# Reshaping a nanobody against the reductase component of 4-hydroxyphenylacetate 3-monooxygenase

The nanobody covered a patch where the end of a helix lay beside a beta strand, with loops at the rim. This surface belonged to the reductase component of 4-hydroxyphenylacetate 3-monooxygenase from Methylopila. All structures and binding changes described here are computational predictions, not experimental observations.

Target sequence: MTAKDKSAARFREAMSRVPMAVHVVTTDGPGGRHGATATAVTSVTDAPPTLLVCLNRTSAIAAKALANGIVAVSTLREDHEPVARAFARSSGGRPDDRFEVGRWERRVTGAPVLVDAIASFEGRVTATHEVGSHVVLMVELDGVIAPETEREGLLYRRRAYASAAEARAADPADA

Starting nanobody: EVQLVESGGGVVQPGGSLRLSCVASRITYNPEIMAWYRQTPGNQRDWLATITRSGLPYYADSVKGRFTVSRDNAKNTVYLQMNSLRPEDTALYYCRDQSRQYWGQGTLVTVSS

Modelled complex:
């Protein structure tokens, strides 16, 4: 195992410990509909409202997002693990069946948005940056939804799904 | 604003080649993400290729291996090299600024004996 391999393995181990929100990144348009589960999503600025999304540059979702020029990000609830798993699968000869999991609508851009996500964001890919195996998409937002009733988010940590609320169970009071 | 002008279309025999150009002639700003599409009468536009500012290309399966997208940022120009042309490649070819969602006017390619 080379020094670079050990460094990459150490990085992956460290990152696996960081609790991350789980999203589904979606697109549709002339390049076709697709979506993929992702954790590499973050806020960049609110002036104008902008996210970034990091995707493997050889992935179908990267190709289609860049073909269509638009992206939606649906942030998953704690009970959306079935959606997360459906969109994390390799598409081995069963096209479009992943969108049968969850309820999807079109709003501002035409990208599919998960109806009952804890928040949804959609916009135009306005810039990219390549880093190694990945492409960073800068997404200027055209629509944002934050439902009135807040729900707990789905997390990804130590290569497993978890609920943000799980760790709050109190020990019984013996006193 | 971006104004896009395609050129290089024409009539070519099957197996031939053409090189299309797309110039963003009224904008000094270099477009971030550019794409090529084509359209036959009565059909929607089909995506062919996309290229990022850094030159990272993506292709539709129907043209992979035959078409090559490239760009010259100094000339504000995007190219589509089309090799091994077939009669089904006959179409009106458009470039698009993906970020601003602007279309060019199109250039006609006819592949015929």
């Amino acid at each position: 195992m080379t020094a670079k391999d050990k460094s990459a393995a150490r990085f992956r181990e460290a990152m696996s410990r960081v609790p991350m929100a789980v999203h589904v990144v979606t697109t549709d348009g002339p390049g076709g509909r697709h979506g993929a589960t992702a954790t590499a999503v973050t806020s960049v600025t609110d002036a104008p409202p902008t996210l970034l999304v990091c995707l493997n540059r050889t992935s179908a979702i990267a190709a289609k997002a860049l073909a269509n020029g638009i992206v939606a990000v649906s942030t998953l609830r704690e009970d959306h693990e079935p959606v997360a798993r459906a969109f994390a699968r390799s598409s081995g000869g069963r096209p479009d069946d992943r969108f049968e999991v969850g309820r999807w609508e079109r709003r501002v851009t035409g990208a599919p948005v998960l109806v009952d996500a804890i928040a949804s964001f959609e916009g135009r890919v306005t810039a990219t940056h390549e880093v190694g195996s990945h492409v960073v998409l800068m997404v200027e937002l055209d629509g944002v939804i934050a439902p009135e009733t807040e729900r707990e988010g789905l997390l990804y940590r130590r290569r497993a799904y978890a609920s943000a609320a799980e760790a709050r169970a109190a020990d019984p009071a013996d006193a | 604003e971006v104004q896009l002008v395609e050129s290089g279309g024409g009539v070519v025999q099957p197996g031939g080649s053409l090189r299309l150009s797309c110039v963003a002639s009224r904008i000094t700003y270099n477009p971030e993400i550019m794409a090529w599409y084509r359209q036959t009468p009565g059909n929607q536009r089909d995506w062919l290729a996309t290229i990022t500012r850094s030159g990272l290309p993506y292709y539709a399966d129907s043209v992979k291996g035959r078409f090559t997208v490239s760009r010259d940022n100094a000339k504000n120009t995007v190219y589509l090299q089309m090799n091994s042309l077939r009669p089904e490649d006959t179409a009106l070819y458009y470039c698009r600024d993906q970020s601003r969602q602007y279309w060019g006017q199109g250039t006609l390619v006819t592949v015929s004996s």

Residues are numbered sequentially along each chain, not by an antibody scheme. The target's helix presented A63, L66 and A67, its strand ran through V125 to E130, and its loops contributed P30, G31 and R57. The nanobody's CDR1 lay mainly against the strand, CDR2 and CDR3 each reached both helix and strand, and framework residues Y37 and W47 covered target P30 and A67. Each step was made on, and compared with, the best design so far, called the reference.

## CDR2 between helix and strand

The first step was S54G, at a CDR2 serine that hydrogen-bonded to target E130. The substitution was predicted to strengthen binding and became the reference. Glycine only grazed E130, so the bond was apparently dispensable. The contacts did not explain the gain, though glycine may have eased the turn of the loop.

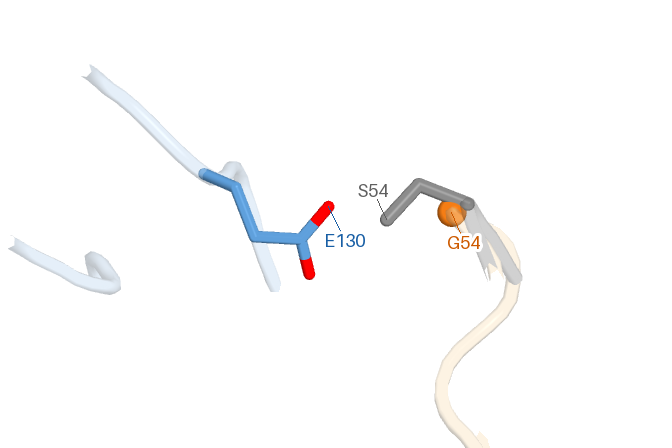
S54G beside target E130, with the old side chain in gray, the new one in orange and the target in blue. The close-ups each come from a single predicted structure, whose polar contacts are dashed; the text counts only contacts that most of the models share.

Next came G54V together with Y58R. While the glycine hardly met the target, Y58 in CDR2 lay against target A63 and L66 and hydrogen-bonded to the backbone of R57. The pair ranked far lower and was dropped. The nanobody could no longer be placed reliably, so there were no new contacts to interpret, and neither substitution could be blamed alone.

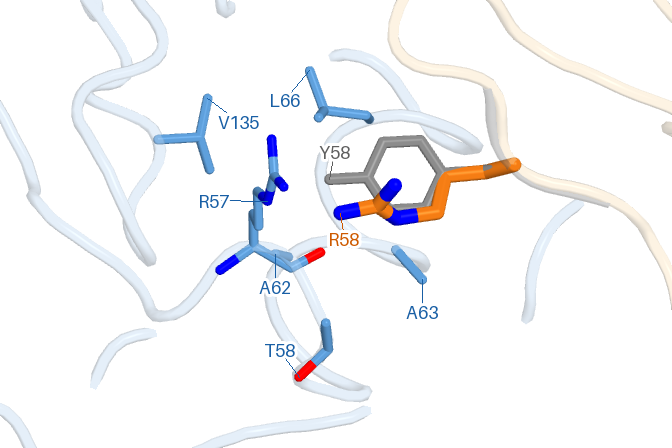
Y58R, with the variant laid onto the earlier design's pose, near target R57, A63 and L66.

Y58F then removed just the hydroxyl from the tyrosine that bonded to the backbone of target R57. This variant was predicted to bind worse. The ring still rested on target A63 and L66, but the bond to R57 was gone, as was one from nanobody T50 to the L66 backbone. A bulky ring here may have been worthwhile only with its polar anchor.

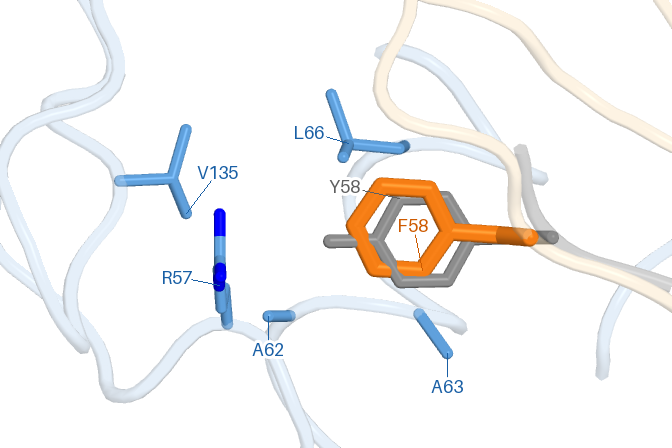
Y58F among target R57, A62, A63 and L66.

Y58V replaced the same tyrosine, which bridged the target's helix and R57, with a short branched side chain. It ranked higher and was carried forward. Valine kept contact with target A63 and L66 without bonding to R57. Nanobody T52 gained contact with L66, T50 lost its packing and hydrogen bond there, and Y37 left target P30. The bond to R57 was thus not essential, and the gain may have come from CDR2 settling differently on the helix.

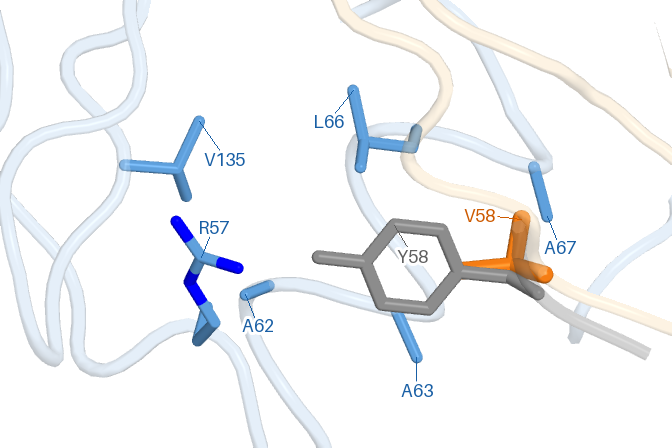
Y58V near target R57, A63, L66 and A67.

The following step, T52I, changed a CDR2 threonine that touched target L66 and T128 and hydrogen-bonded to E130. The substitution was computed to be unfavorable. Isoleucine reached all three residues but made no hydrogen bond, and nanobody L56 lost contact with target E130 and V135. A larger nonpolar group probably suited the carboxylate poorly and displaced its own neighbor.

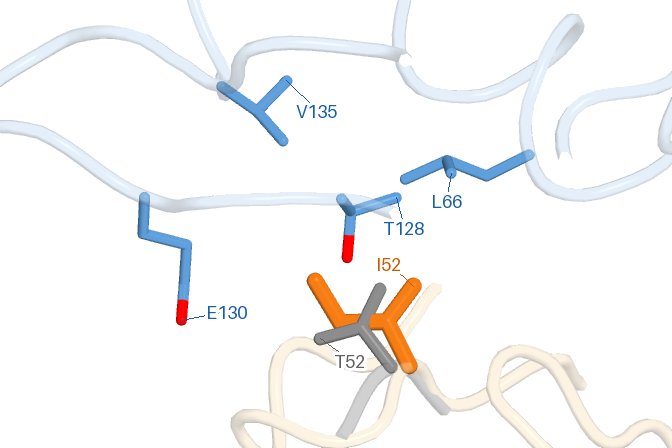
T52I with target L66, T128, E130 and V135.

## The strand edge and the end of the helix

In CDR3, S99 at this point sat against target T126 and hydrogen-bonded to its backbone. S99T, which added a methyl group, was predicted to weaken binding. Threonine still touched T126 but bonded to the backbone of target V125 instead, while nanobody Y37 regained target P30. These contacts offered no clear cause, although a branched side chain may have fitted awkwardly against the strand.

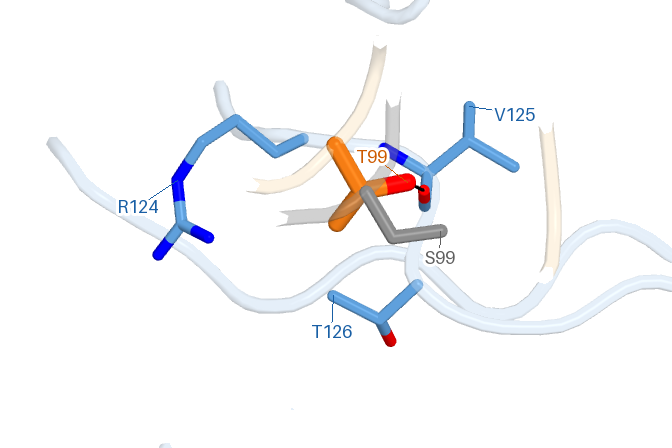
S99T alongside target R124, V125 and T126.

T50I enlarged a CDR2 residue that by now only brushed target L66 and A67. The design ranked lower. Isoleucine made fuller contact with both, and nanobody E32 gained packing and hydrogen bonds at target T128. However, nanobody T52 came away from target L66 and T128, and S99 lost its packing against T126. Filling one gap seemed to have loosened the fit nearby.

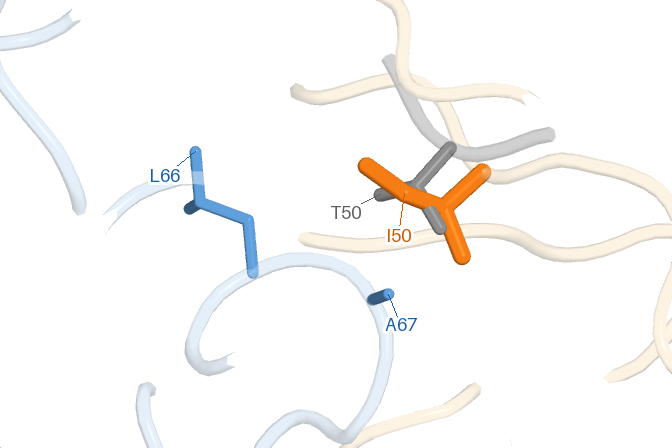
T50I facing target L66 and A67.

E32F and G54A were made together, the first at a CDR1 glutamate resting on target A127, the second at the glycine near target E130. Predicted binding was far worse, and the reference stood. No trustworthy binding geometry emerged. Either a bulky ring by the strand or a less flexible CDR2 turn could have been responsible.

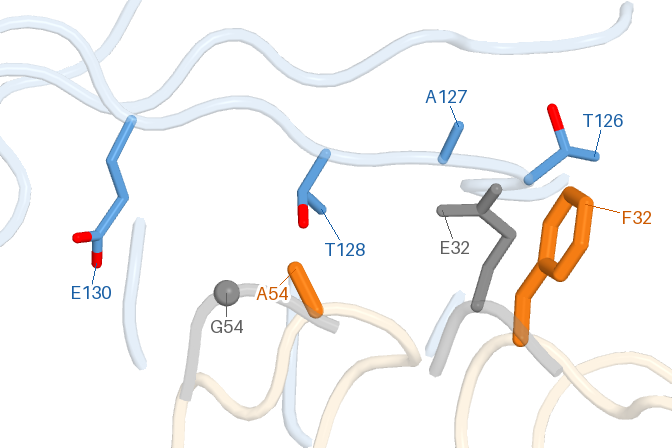
E32F and G54A with target T126, A127, T128 and E130.

The next step shortened two CDR3 neighbors through Q98S and S99A. Q98 had hydrogen-bonded to the backbone of target A67, and S99 to that of T126. The combination was computed to be favorable and became the reference. S98 bonded to the backbones of both L66 and A67, while A99 only skimmed target G69, R124 and V125. Nanobody E32 gained packing against target T128 and bonds to its backbone and side chain, though W47 lost target P30 and V58 lost L66. Carbonyls are exposed where a helix ends, and serine may have reached them more neatly than glutamine, but the gain belonged to the pair.

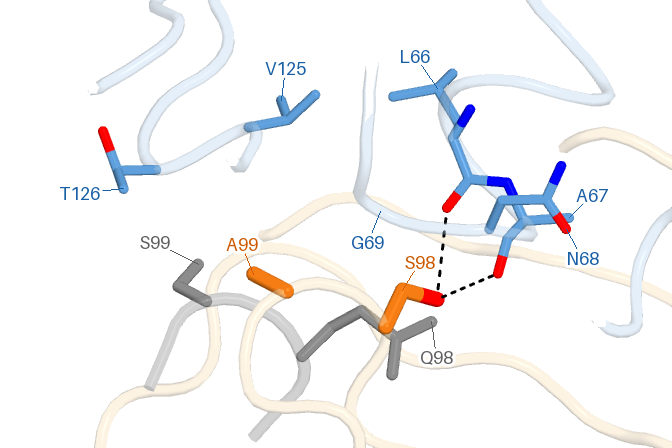
Q98S and S99A near target L66, A67, V125 and T126.

A99R put a long, charged side chain where alanine had lightly met target G69, R124 and V125. It ranked far lower. Arginine made only glancing contact with target V125 and T126. Meanwhile nanobody I33 lost target T128, and nanobody R96 lost both its contact with P30 and its bond to the A67 backbone. The extra bulk, or a second positive charge near R96, probably disturbed CDR3.

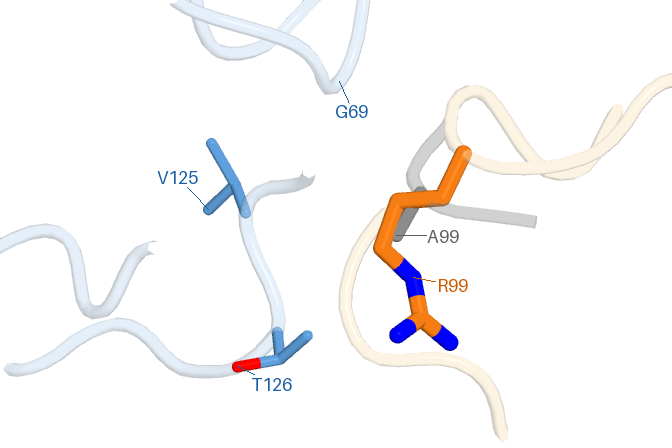
A99R beside target G69, V125 and T126.

## The helix face and its flanking loops

Back in CDR2, P57T was combined with V58Y. Nanobody P57 had no persistent contact with the target, and V58 now touched only target A63. This pair was predicted to bind better, and both substitutions were kept. The restored tyrosine lay across target R57, A62, A63 and L66 and again bonded to the R57 backbone, whereas the new threonine found no lasting partner. Since valine had earlier outranked tyrosine, the preference probably depended on context, perhaps the removal of proline or the intervening CDR3 substitutions. The threonine itself could also have supplied the gain.

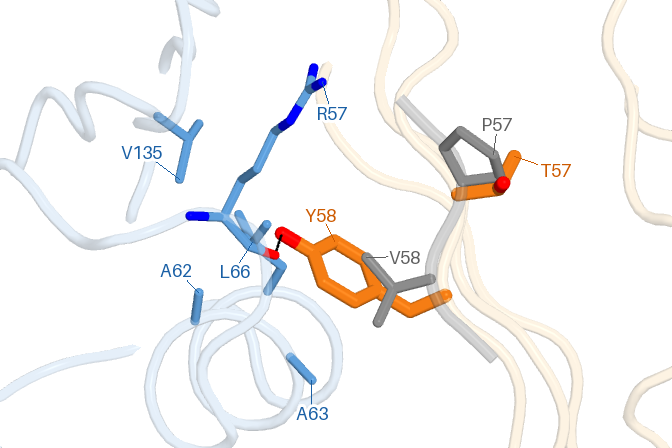
V58Y and P57T in the nanobody, with target R57, A62, A63 and L66.

Y58T and Q101D then altered that broadly engaged tyrosine and a CDR3 glutamine that just reached target I70. Together they were predicted to weaken binding. The threonine touched only target A63 and the aspartate made no stable contact, although nanobody T52 picked up target L66. Reduced coverage of the helix was a plausible cause, but the added negative charge could not be excluded.

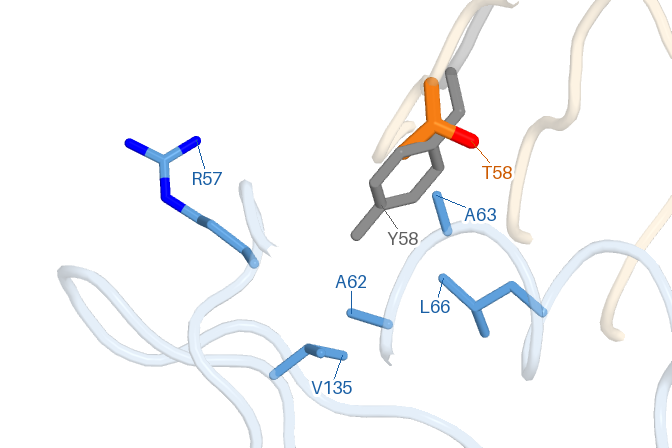
Y58T near target R57, A62, A63 and L66.

R96Q changed a CDR3 arginine that leaned on target P30 and hydrogen-bonded to the backbones of A67 and N68. This single substitution was computed to be strongly unfavorable. Glutamine scarcely reached P30 and A67, and nanobody S98 lost its bond to target L66. New bonds from nanobody Y37 and Q101 to the backbones of target G31 and N68 did not compensate, nor did contact between T50 and target A67. Arginine's reach and positive charge probably suited the carbonyls at the end of the helix.

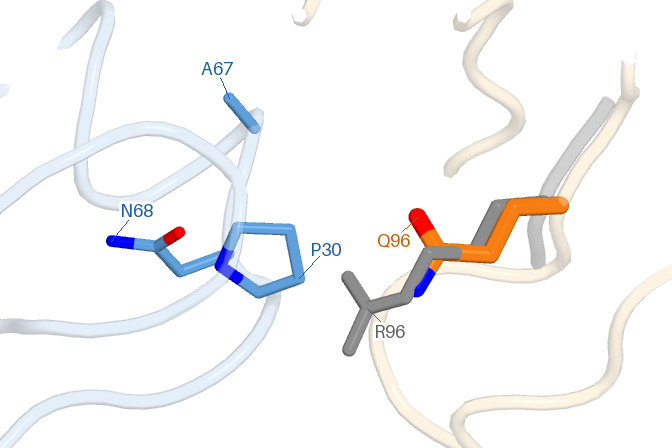
R96Q with target P30, A67 and N68.

## Around target L66 and V125

I33V was paired with S98D. In CDR1, I33 spanned target L66 and V125, while S98 bonded to the backbones of L66 and A67. The variant ranked far below the reference. Valine kept L66 but lost V125, and aspartate touched A67 without either hydrogen bond. A carboxylate cannot donate to backbone carbonyls and may have been repelled by them, although the shorter hydrophobic side chain could have shared the cost.

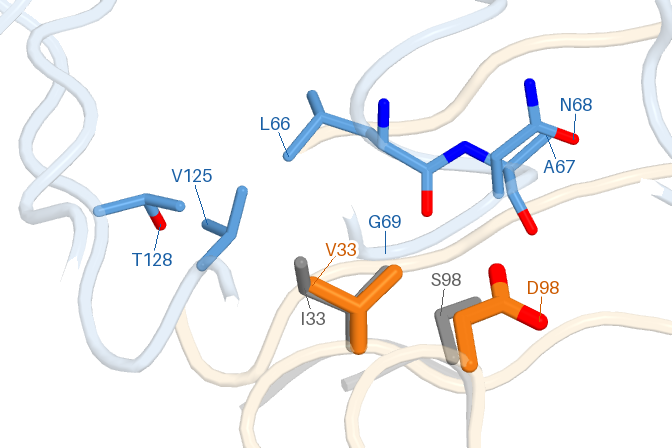
S98D and I33V among target L66, A67, N68 and V125.

A99S returned a hydroxyl to the alanine lying loosely by target G69, R124 and V125. Predicted binding was essentially unchanged, and the reference kept alanine. Serine formed a hydrogen bond to the V125 backbone, which perhaps only repaid the cost of taking its hydroxyl out of water. The result also suggested that Q98S had supplied most of the earlier CDR3 gain.

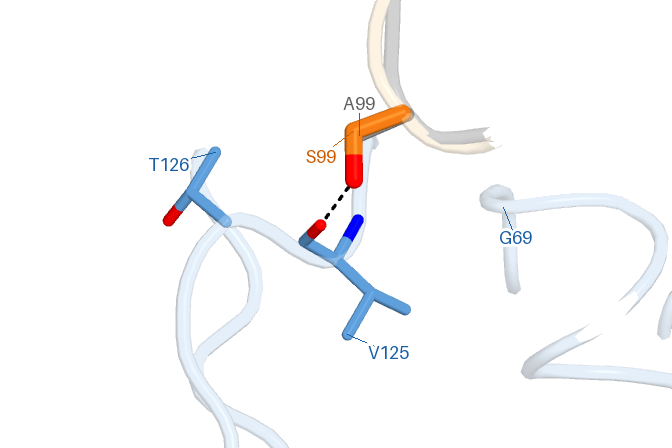
A99S next to target G69, V125 and T126.

With I33N, the isoleucine between target L66 and V125 gave way to a polar residue of similar size. The design was predicted to bind worse. Asparagine made only faint contact with target L66, V125 and T128, consistent with an amide being a poor partner for this hydrophobic patch.

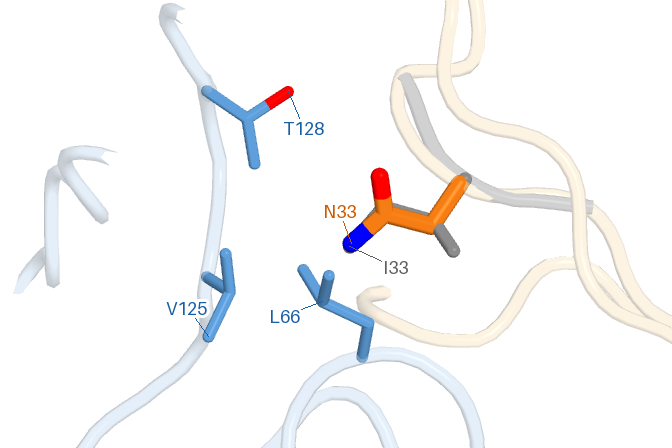
I33N facing target L66, V125 and T128.

Y58R and S98G replaced the tyrosine covering target R57, A62, A63 and L66 and the serine bonded to the end of the helix. The pair ranked far lower, and its position on the target was too uncertain to read contacts from. Both variants containing Y58R behaved this way, which cast suspicion on arginine, but each carried a second substitution.

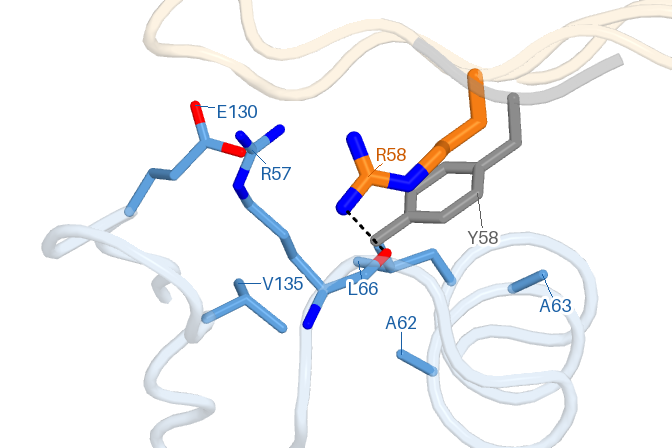
Y58R near target R57, A63, L66 and E130.

## The interface as a whole

The best design was the reference established by P57T and V58Y. It differed from the start by S54G, P57T, Q98S and S99A, ranked far higher than the starting nanobody, and had a confidently predicted interface.

Final nanobody: EVQLVESGGGVVQPGGSLRLSCVASRITYNPEIMAWYRQTPGNQRDWLATITRGGLTYYADSVKGRFTVSRDNAKNTVYLQMNSLRPEDTALYYCRDSARQYWGQGTLVTVSS

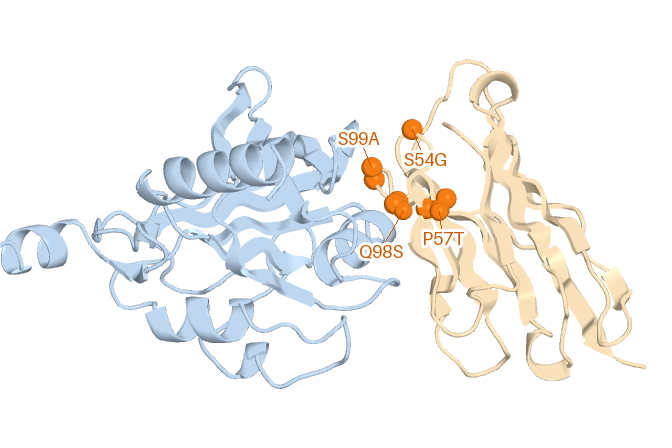
The whole final complex, with the target in pale blue, the nanobody in pale orange and the side chains that differ from the start as orange spheres.

The predictions favored a binder that offered hydrogen bond donors to the target backbone at L66, A67 and N68, through a long arginine at 96 and a short serine at 98. Around these, hydrophobic I33 bridged target L66 and V125, E32 bonded to target T128, and L56 lay against target R57, E130 and V135. Framework aromatics Y37, W47 and W103 together covered target P30, G31 and A67. At nanobody position 58, tyrosine gave the broadest coverage of the helix when next to T57, although valine was preferred in an earlier background. Small residues were favored at two other positions: glycine at 54, and alanine or serine at 99.

The predictions disfavored isoleucine in place of the nanobody's threonines at 50 and 52, asparagine at 33, phenylalanine at 58, glutamine at 96, and threonine or especially arginine at 99. Arginine or threonine at 58, aspartate or glycine at 98, alanine or valine at 54 and phenylalanine at 32 appeared only in unfavorable pairs, so the case against each was less certain. Added contacts did not by themselves improve predicted binding, and several larger side chains cost their neighbors a hold on the target.